# Side-chain replacements in a nanobody against a Bacillales monooxygenase

The target was a monooxygenase from Bacillales, or possibly one domain of it. The site lay where a helical stretch, running from about the middle of the chain, met the strand near its C-terminus, and it mixed hydrophobic side chains with charged ones.

Target sequence: MSAITINAILTAKPGKEDLLLKELQAVLEPSRAEAGCVQYVLHESMEKQGVFVFYEIWKDEEALKAHVEADHYKNYREKTADLVAERQVFRLRQI

Starting nanobody: QVQLVESGGGSVQAGGSLRLSCAASGNISSIYTMGWFRQGPGKEREGVASILLSSGSTYYTDSVKGRFTISQDNAKNTIYLQMNSLKPEDTAMYFCAGTRYNDAFALLPSDMKYWGRGTQVTVSS

The predicted pose of the binder on its target:
Amino acid sequence: MSAITINAILTAKPGKEDLLLKELQAVLEPSRAEAGCVQYVLHESMEKQGVFVFYEIWKDEEALKAHVEADHYKNYREKTADLVAERQVFRLRQI
Amino acid sequence: QVQLVESGGGSVQAGGSLRLSCAASGNISSIYTMGWFRQGPGKEREGVASILLSSGSTYYTDSVKGRFTISQDNAKNTIYLQMNSLKPEDTAMYFCAGTRYNDAFALLPSDMKYWGRGTQVTVSS
Repeated sequence: MSAITINAILTAKPGKEDLLLKELQAVLEPSRAEAGCVQYVLHESMEKQGVFVFYEIWKDEEALKAHVEADHYKNYREKTADLVAERQVFRLRQI
Repeated sequence: QVQLVESGGGSVQAGGSLRLSCAASGNISSIYTMGWFRQGPGKEREGVASILLSSGSTYYTDSVKGRFTISQDNAKNTIYLQMNSLKPEDTAMYFCAGTRYNDAFALLPSDMKYWGRGTQVTVSS
């Protein structure tokens, strides 16, 4: 079936970079434990301080929906709301 | 300064339909995602549906999926919520909201920066 690739790009507010990183790291293991999670990896930009990227692969649309409705996802979003200056999420298919 | 103005609320019997509108004005170029939220009596505000304005991608909470449709008219800076097969439990104050997040799944109250004043929807049995 069609897997879904996610690139979620988060830019920290000035001075909030370490706090944001801590919360992003905390959501990794619960997300990887989801049955529909194929891959869930956090990257940091080598060029811009405080820019982080989740690279995610989900089995299908139902798996992605389950992720965004999960308690650990909602908790991370709530805890990072005041730490994030920008958030961009791309839903991707391989071409 | 962004203004979001809802309209279209009212009273209907169970099984009926309503269409809500939300017109956005002001400095709206930074709004990438808009959505509908609701707050029923004694309940916390919850997300209903969202739409990413650039692509039209949508997301729905389970309780409304298949009954509600979010859509947009970008020429009018307006989003809509078509609510069909209404149930008494859909009774709530409905709010339009917007965020700078470029994320169709942005449907938590904490994601939103701009809020309308709300429009009441009442569904009687």

All structures here were computed, and every statement about binding is a prediction drawn from a modelled interface, with no measurement behind it. Numbering is sequential along each chain and follows no antibody scheme.

The 125-residue nanobody made most of its starting contacts through CDR3, which lay along the target's strand and reached across to the helices. CDR2 and the nearby framework met the target around its Lys65, Val68 and Glu69. Each variant was made from the best design so far, called the reference, and compared with it.

## Asp111→Leu

By the model's reckoning, this variant was a much weaker binder than the reference. Binder Asp111, in CDR3, had formed a salt bridge with Arg77 on a target helix. Leucine branches much as aspartate does, but it offers a guanidinium group neither charge nor hydrogen bonds. No reliable pose emerged for the variant, which suggested that the ion pair helped hold the loop in place.

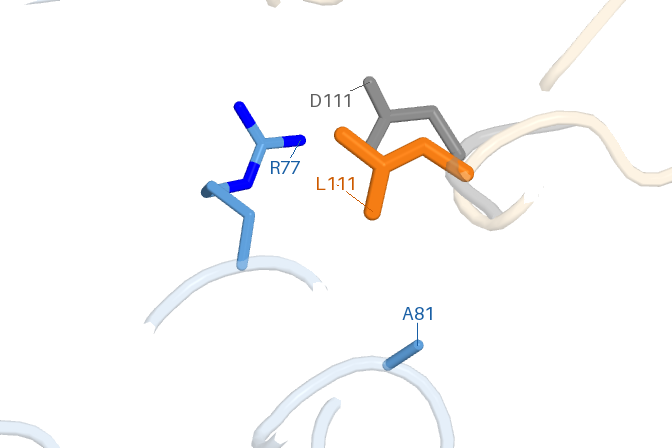
Asp111→Leu laid onto the reference pose near target Arg77 and Ala81, with the old side chain in gray, the new one in orange and target residues in blue. Dashes in these pictures mark polar contacts in a single prediction; the description keeps to bonds found in a majority of the models.

## Leu108→Gln

Leu108→Gln was predicted to leave the nanobody about as potent a binder as the reference. The CDR3 leucine had rested against target Lys74 and Arg77, and glutamine did the same. Elsewhere, binder Asp62 picked up packing with target Lys65, and binder Phe105 with target Val89. Lysine and arginine have aliphatic stems and charged tips, so this patch could plausibly accommodate either a hydrocarbon or an amide. With no clear gain, leucine stayed.

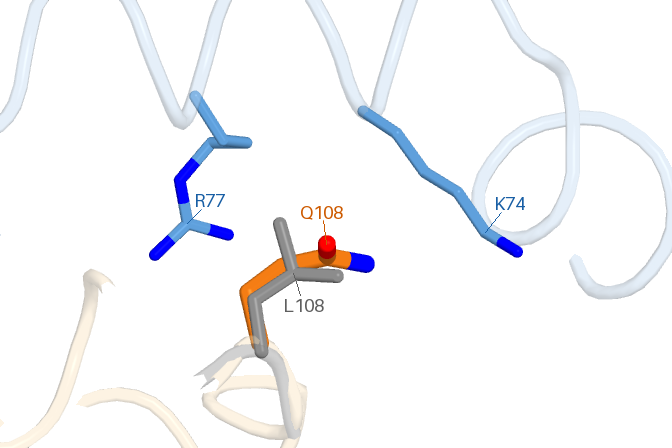
Leu108→Gln beside target Lys74 and Arg77.

## Tyr101→Met

The model suggested that Tyr101→Met left affinity far lower than before. The tyrosine, in CDR3, had lain against target Val84 and Arg87, where a loop leads into the strand. An aromatic ring gives an arginine a broad, flat face to lean on, whereas methionine is narrow and flexible. The variant could not be placed with confidence, so hydrophobic character alone was apparently insufficient.

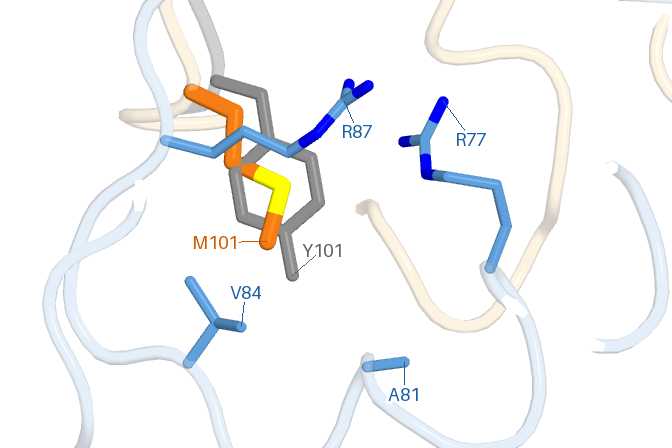
Tyr101→Met with target Arg77, Ala81, Val84 and Arg87.

## Asp103→Asn

The computed outcome of Asp103→Asn was strongly negative for binding. Binder Asp103 had made salt bridges with target Arg77 and Arg87 while touching Val89, so this CDR3 carboxylate tied the helix and strand sides of the site together. Asparagine preserves the size and shape but removes the charge. That so conservative a replacement left no trustworthy pose pointed to the negative charge as the essential feature.

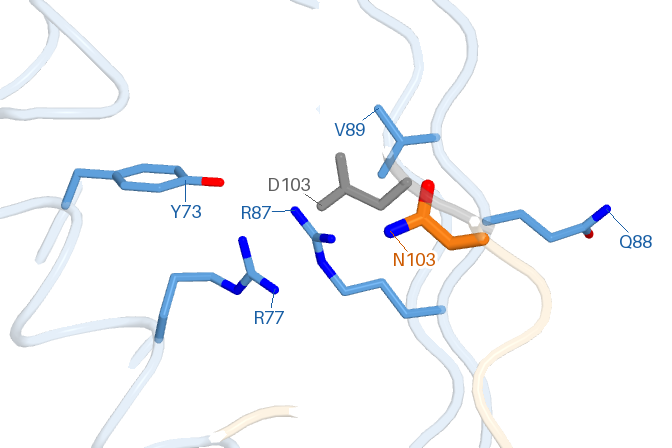
Asp103→Asn among target Tyr73, Arg77, Arg87, Gln88 and Val89.

## Tyr59→Trp

Against the reference, Tyr59→Trp likely lost on binding. This CDR2 tyrosine had covered target Val68 and hydrogen-bonded to Glu69. Tryptophan is also aromatic, but it is bulkier and carries its hydrogen-bond donor in a different place. The model did not settle on a binding mode, so a poorer fit against the helix could only be inferred.

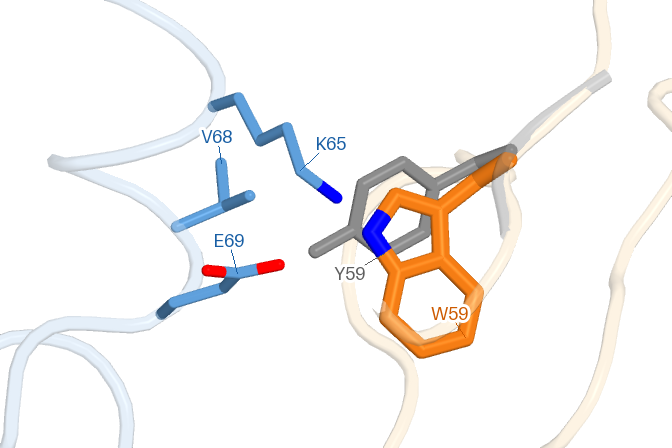
Tyr59→Trp laid onto the reference pose beside target Lys65, Val68 and Glu69.

## Ala104→Asp

The Ala104→Asp variant was reckoned a far weaker binder than the reference. The CDR3 alanine had only grazed target Arg91. An acid near an arginine might be expected to form a salt bridge, yet the variant had no dependable pose. The contacts did not explain this. There may have been too little room, or a second carboxylate next to binder Asp103 may have disturbed the loop.

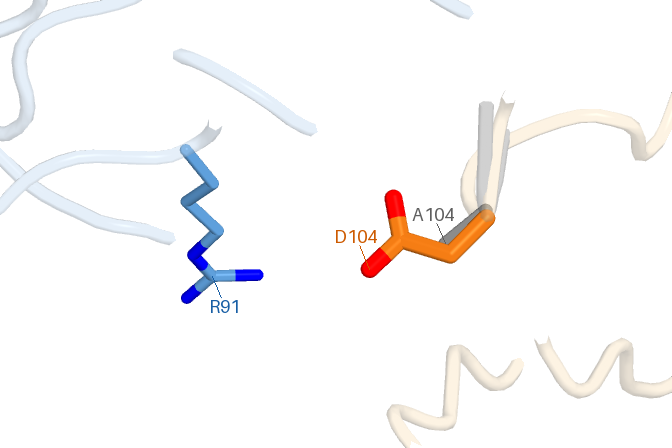
Ala104→Asp next to target Arg91.

## Phe105→Ser

Phe105→Ser was expected to render the nanobody much less potent at binding. The CDR3 phenylalanine had sat against target Leu64, Val68 and Arg91, covering a largely hydrophobic patch between helix and strand. Serine is too short to span that surface and brings a hydroxyl to it. The modelled placement became uncertain, as one would expect if a nonpolar anchor had been removed.

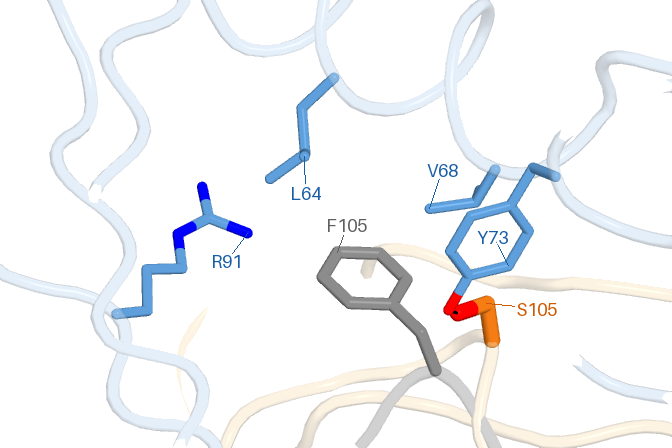
Phe105→Ser with target Leu64, Val68, Tyr73 and Arg91.

## Asn102→Arg

The model put affinity higher than before with Asn102→Arg. The asparagine had made main-chain hydrogen bonds with target Arg87 and Val89, pairing CDR3 with the strand, and had packed against Gln88. Arginine kept all of this. Elsewhere, binder Asp62 gained packing with target Lys65 and binder Phe105 with target Val89, while binder Arg100 came close to the like-charged target Lys13.

The contacts did not really account for the gain, since the same added packing had accompanied Leu108→Gln without benefit. Arginine may have suited the strand conformation better, or covered Gln88 more fully. This variant became the reference.

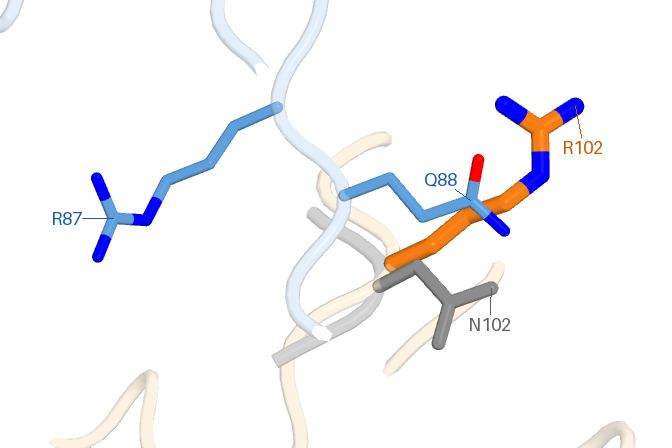
Asn102→Arg alongside target Arg87 and Gln88.

## Phe105→Leu

Computed against the new reference, Phe105→Leu was heavily unfavorable for binding. Phenylalanine in this model had touched target Leu64 and Val89, and leucine kept those contacts and added Arg91. Binder Ser57 and the backbone of Thr58 gained hydrogen bonds to target Arg91, and binder Ala104 paired its backbone with target Val89. However, binder Tyr59 came off target Val68, and binder Leu108 off target Lys74.

The shorter side chain may have let the nanobody shift at the expense of its helix contacts. The new hydrogen bonds evidently did not compensate.

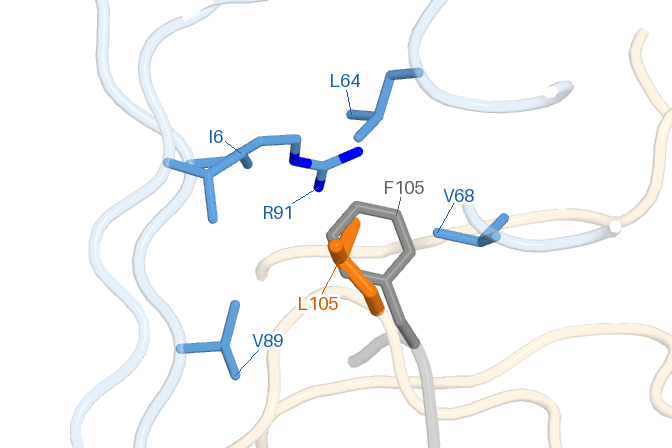
Phe105→Leu among target Ile6, Leu64, Val68, Val89 and Arg91.

## Tyr101→Gln

Tyr101→Gln likely lost to the reference on binding by a wide margin. Glutamine put a flexible, polar chain where the ring had met target Val84 and Arg87, and no convincing pose was found. With both methionine and glutamine faring badly, the simplest reading was that this position needed the ring's shape and area.

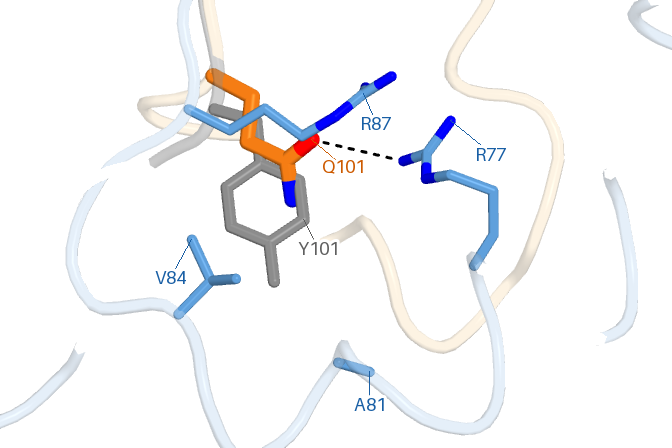
Tyr101→Gln with target Arg77, Ala81, Val84 and Arg87.

## Tyr59→Arg

In the model's estimate, the Tyr59→Arg variant bound far more weakly than the reference. Arginine might have paired with target Glu69, but it made only a glancing contact with Val68, losing the tyrosine's packing there and its hydrogen bond to Glu69. A flexible cation was probably a poor cover for the valine, and nearby target Lys65 may have repelled it.

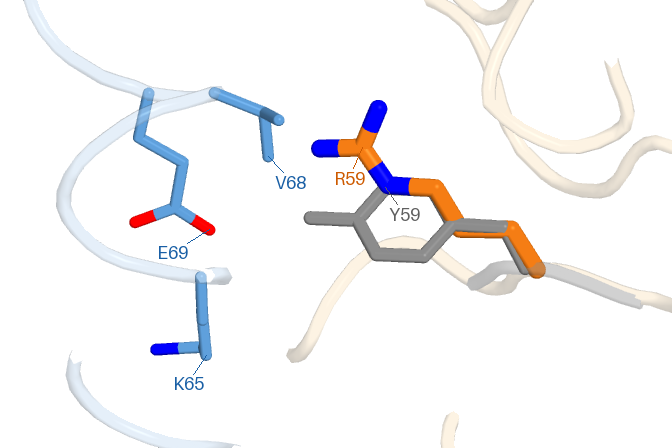
Tyr59→Arg beside target Lys65, Val68 and Glu69.

## Arg100→Ile

Arg100→Ile was predicted to make the nanobody more potent at binding. The CDR3 arginine had hydrogen-bonded to the backbone of target Val84 and Ala85, but it also sat close to the positive charge of target Lys13. Isoleucine gave up those bonds and merely brushed Ala85, while binder Tyr59 gained packing against target Lys65.

Relief of charge repulsion was a plausible explanation, and a β-branched residue may also have favored an extended loop. This variant, carrying Ile100 and Arg102, became the reference.

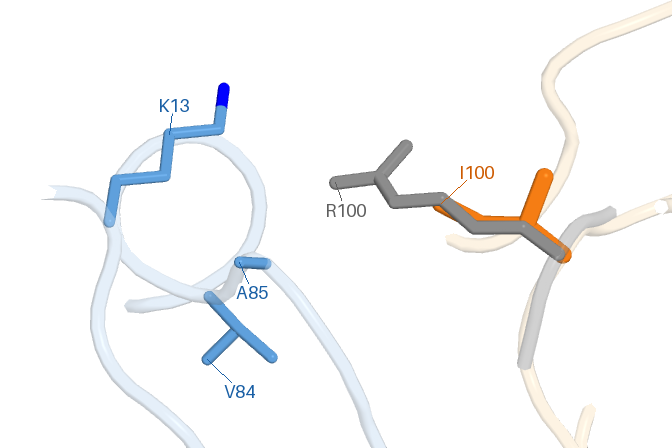
Arg100→Ile near target Lys13, Val84 and Ala85.

## Phe105→Leu in the Ile100 background

The model suggested that Phe105→Leu left affinity far below that of this reference too. Here phenylalanine had contacted target Leu64, Val68 and Arg91, whereas leucine reached Leu64 and Val89. Binder Tyr59 lost its hydrogen bond to target Glu69, and the binder's framework Lys65 approached the target's own Lys65. The details differed between backgrounds, but the shared result implied that leucine's short, branched shape fitted this patch poorly.

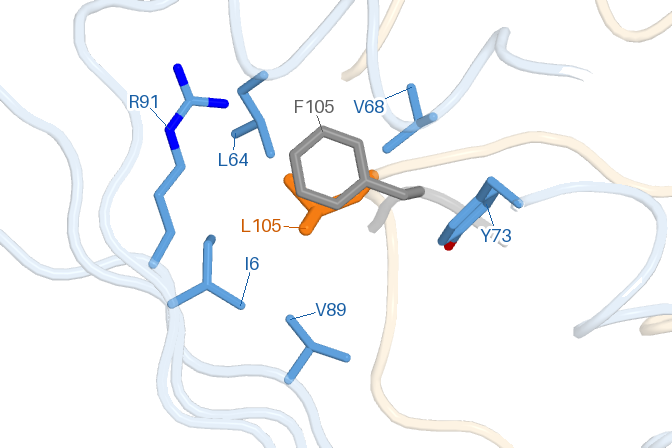
Phe105→Leu with target Ile6, Leu64, Val68, Tyr73, Val89 and Arg91.

## Arg102→Leu

For Arg102→Leu, the computed effect on binding was sharply negative. Arginine had packed against target Gln88 while its main chain bonded to Arg87 and Val89. Leucine could in principle make the same main-chain bonds, yet the complex could no longer be modelled with confidence. The side chain therefore seemed to matter. Asparagine and arginine both have polar ends, which may suit the surroundings of Gln88 better than a branched hydrocarbon.

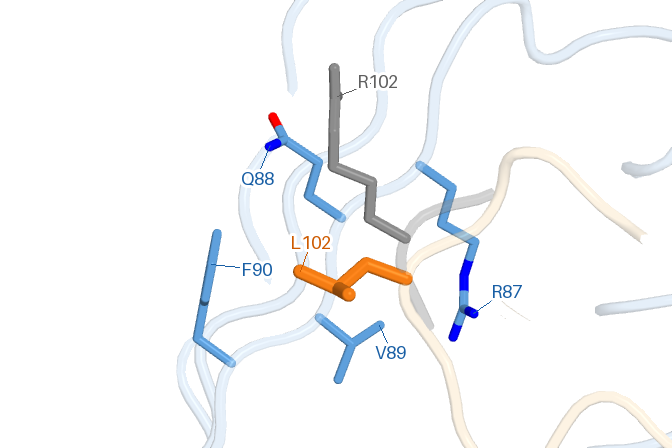
Arg102→Leu along target Arg87, Gln88, Val89 and Phe90.

## Phe105→Met

Against the reference, Phe105→Met likely won on binding. Methionine kept the phenylalanine's contacts with target Leu64 and Arg91, though not with Val68. Binder Tyr59 also lost its packing on target Lys65 and its hydrogen bond to Glu69, so the contacts alone did not explain the improvement.

Methionine is nonpolar, unlike serine, and reaches farther than leucine without branching. It may have molded itself to the patch better than a rigid ring. Met105 was carried forward in the new reference.

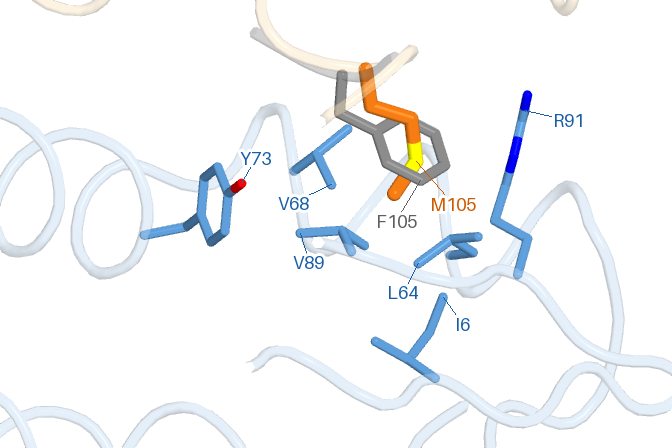
Phe105→Met among target Ile6, Leu64, Val68, Tyr73, Val89 and Arg91.

## Tyr59→Lys

By the model's reckoning, the Tyr59→Lys variant was a much poorer binder than the reference. The tyrosine now hydrogen-bonded to target Lys65 and still covered Val68. Lysine removed the ring and brought a positive charge near target Lys65, and no secure pose resulted. Taken with tryptophan and arginine, this suggested a need for an uncharged ring of about tyrosine's size.

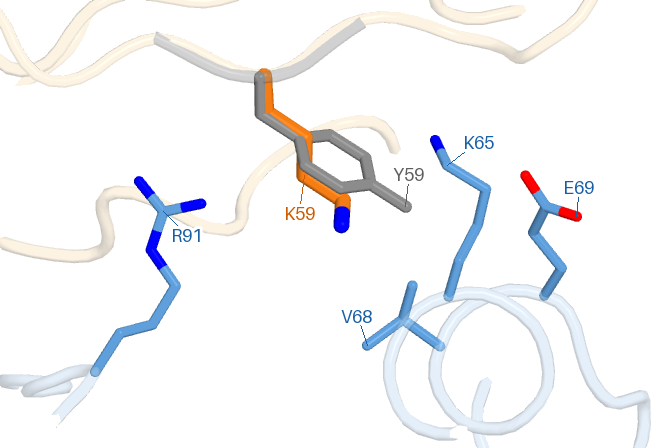
Tyr59→Lys laid onto the reference pose near target Lys65, Val68, Glu69 and Arg91.

## The final design

The best design carried Arg100→Ile + Asn102→Arg + Phe105→Met, all in CDR3. It was predicted to bind far better than the starting nanobody, and its interface was modelled with confidence.

Final nanobody: QVQLVESGGGSVQAGGSLRLSCAASGNISSIYTMGWFRQGPGKEREGVASILLSSGSTYYTDSVKGRFTISQDNAKNTIYLQMNSLKPEDTAMYFCAGTIYRDAMALLPSDMKYWGRGTQVTVSS

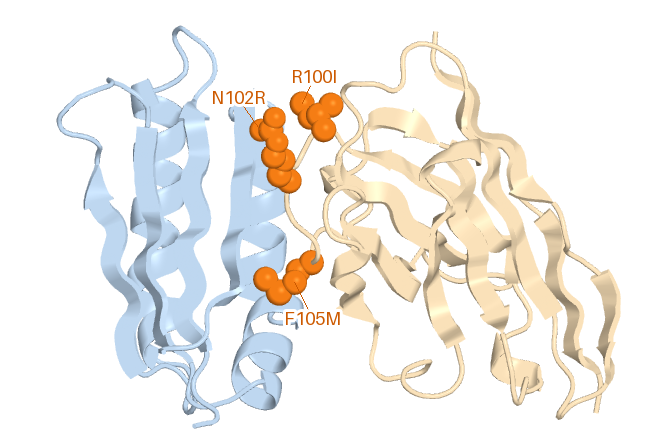
The whole final complex, with the target in pale blue, the binder in pale orange and the side chains that differ from the start as orange spheres.

## What this target wants from a binder

The predictions favored a CDR3 that paired its backbone with target Arg87 and Val89 and presented acids to the neighboring arginines: Asp103 to Arg77 and Arg87, and Asp111 to Arg77. They favored tyrosine at binder position 101, against target Arg87, and at 59, over target Val68. Binder position 105 did best with a long, flexible, nonpolar methionine against target Leu64 and Arg91, with phenylalanine next. Position 102 preferred a polar-tipped side chain, especially arginine, while position 100, near target Lys13, preferred neutral isoleucine to arginine. Position 108 accepted leucine or glutamine.

The modelled results argued against neutralizing either aspartate, giving up the ring at 101, or putting a cation or a larger ring at 59. They also disfavored serine or leucine at 105, leucine at 102, and aspartate at 104, despite the nearness of target Arg91.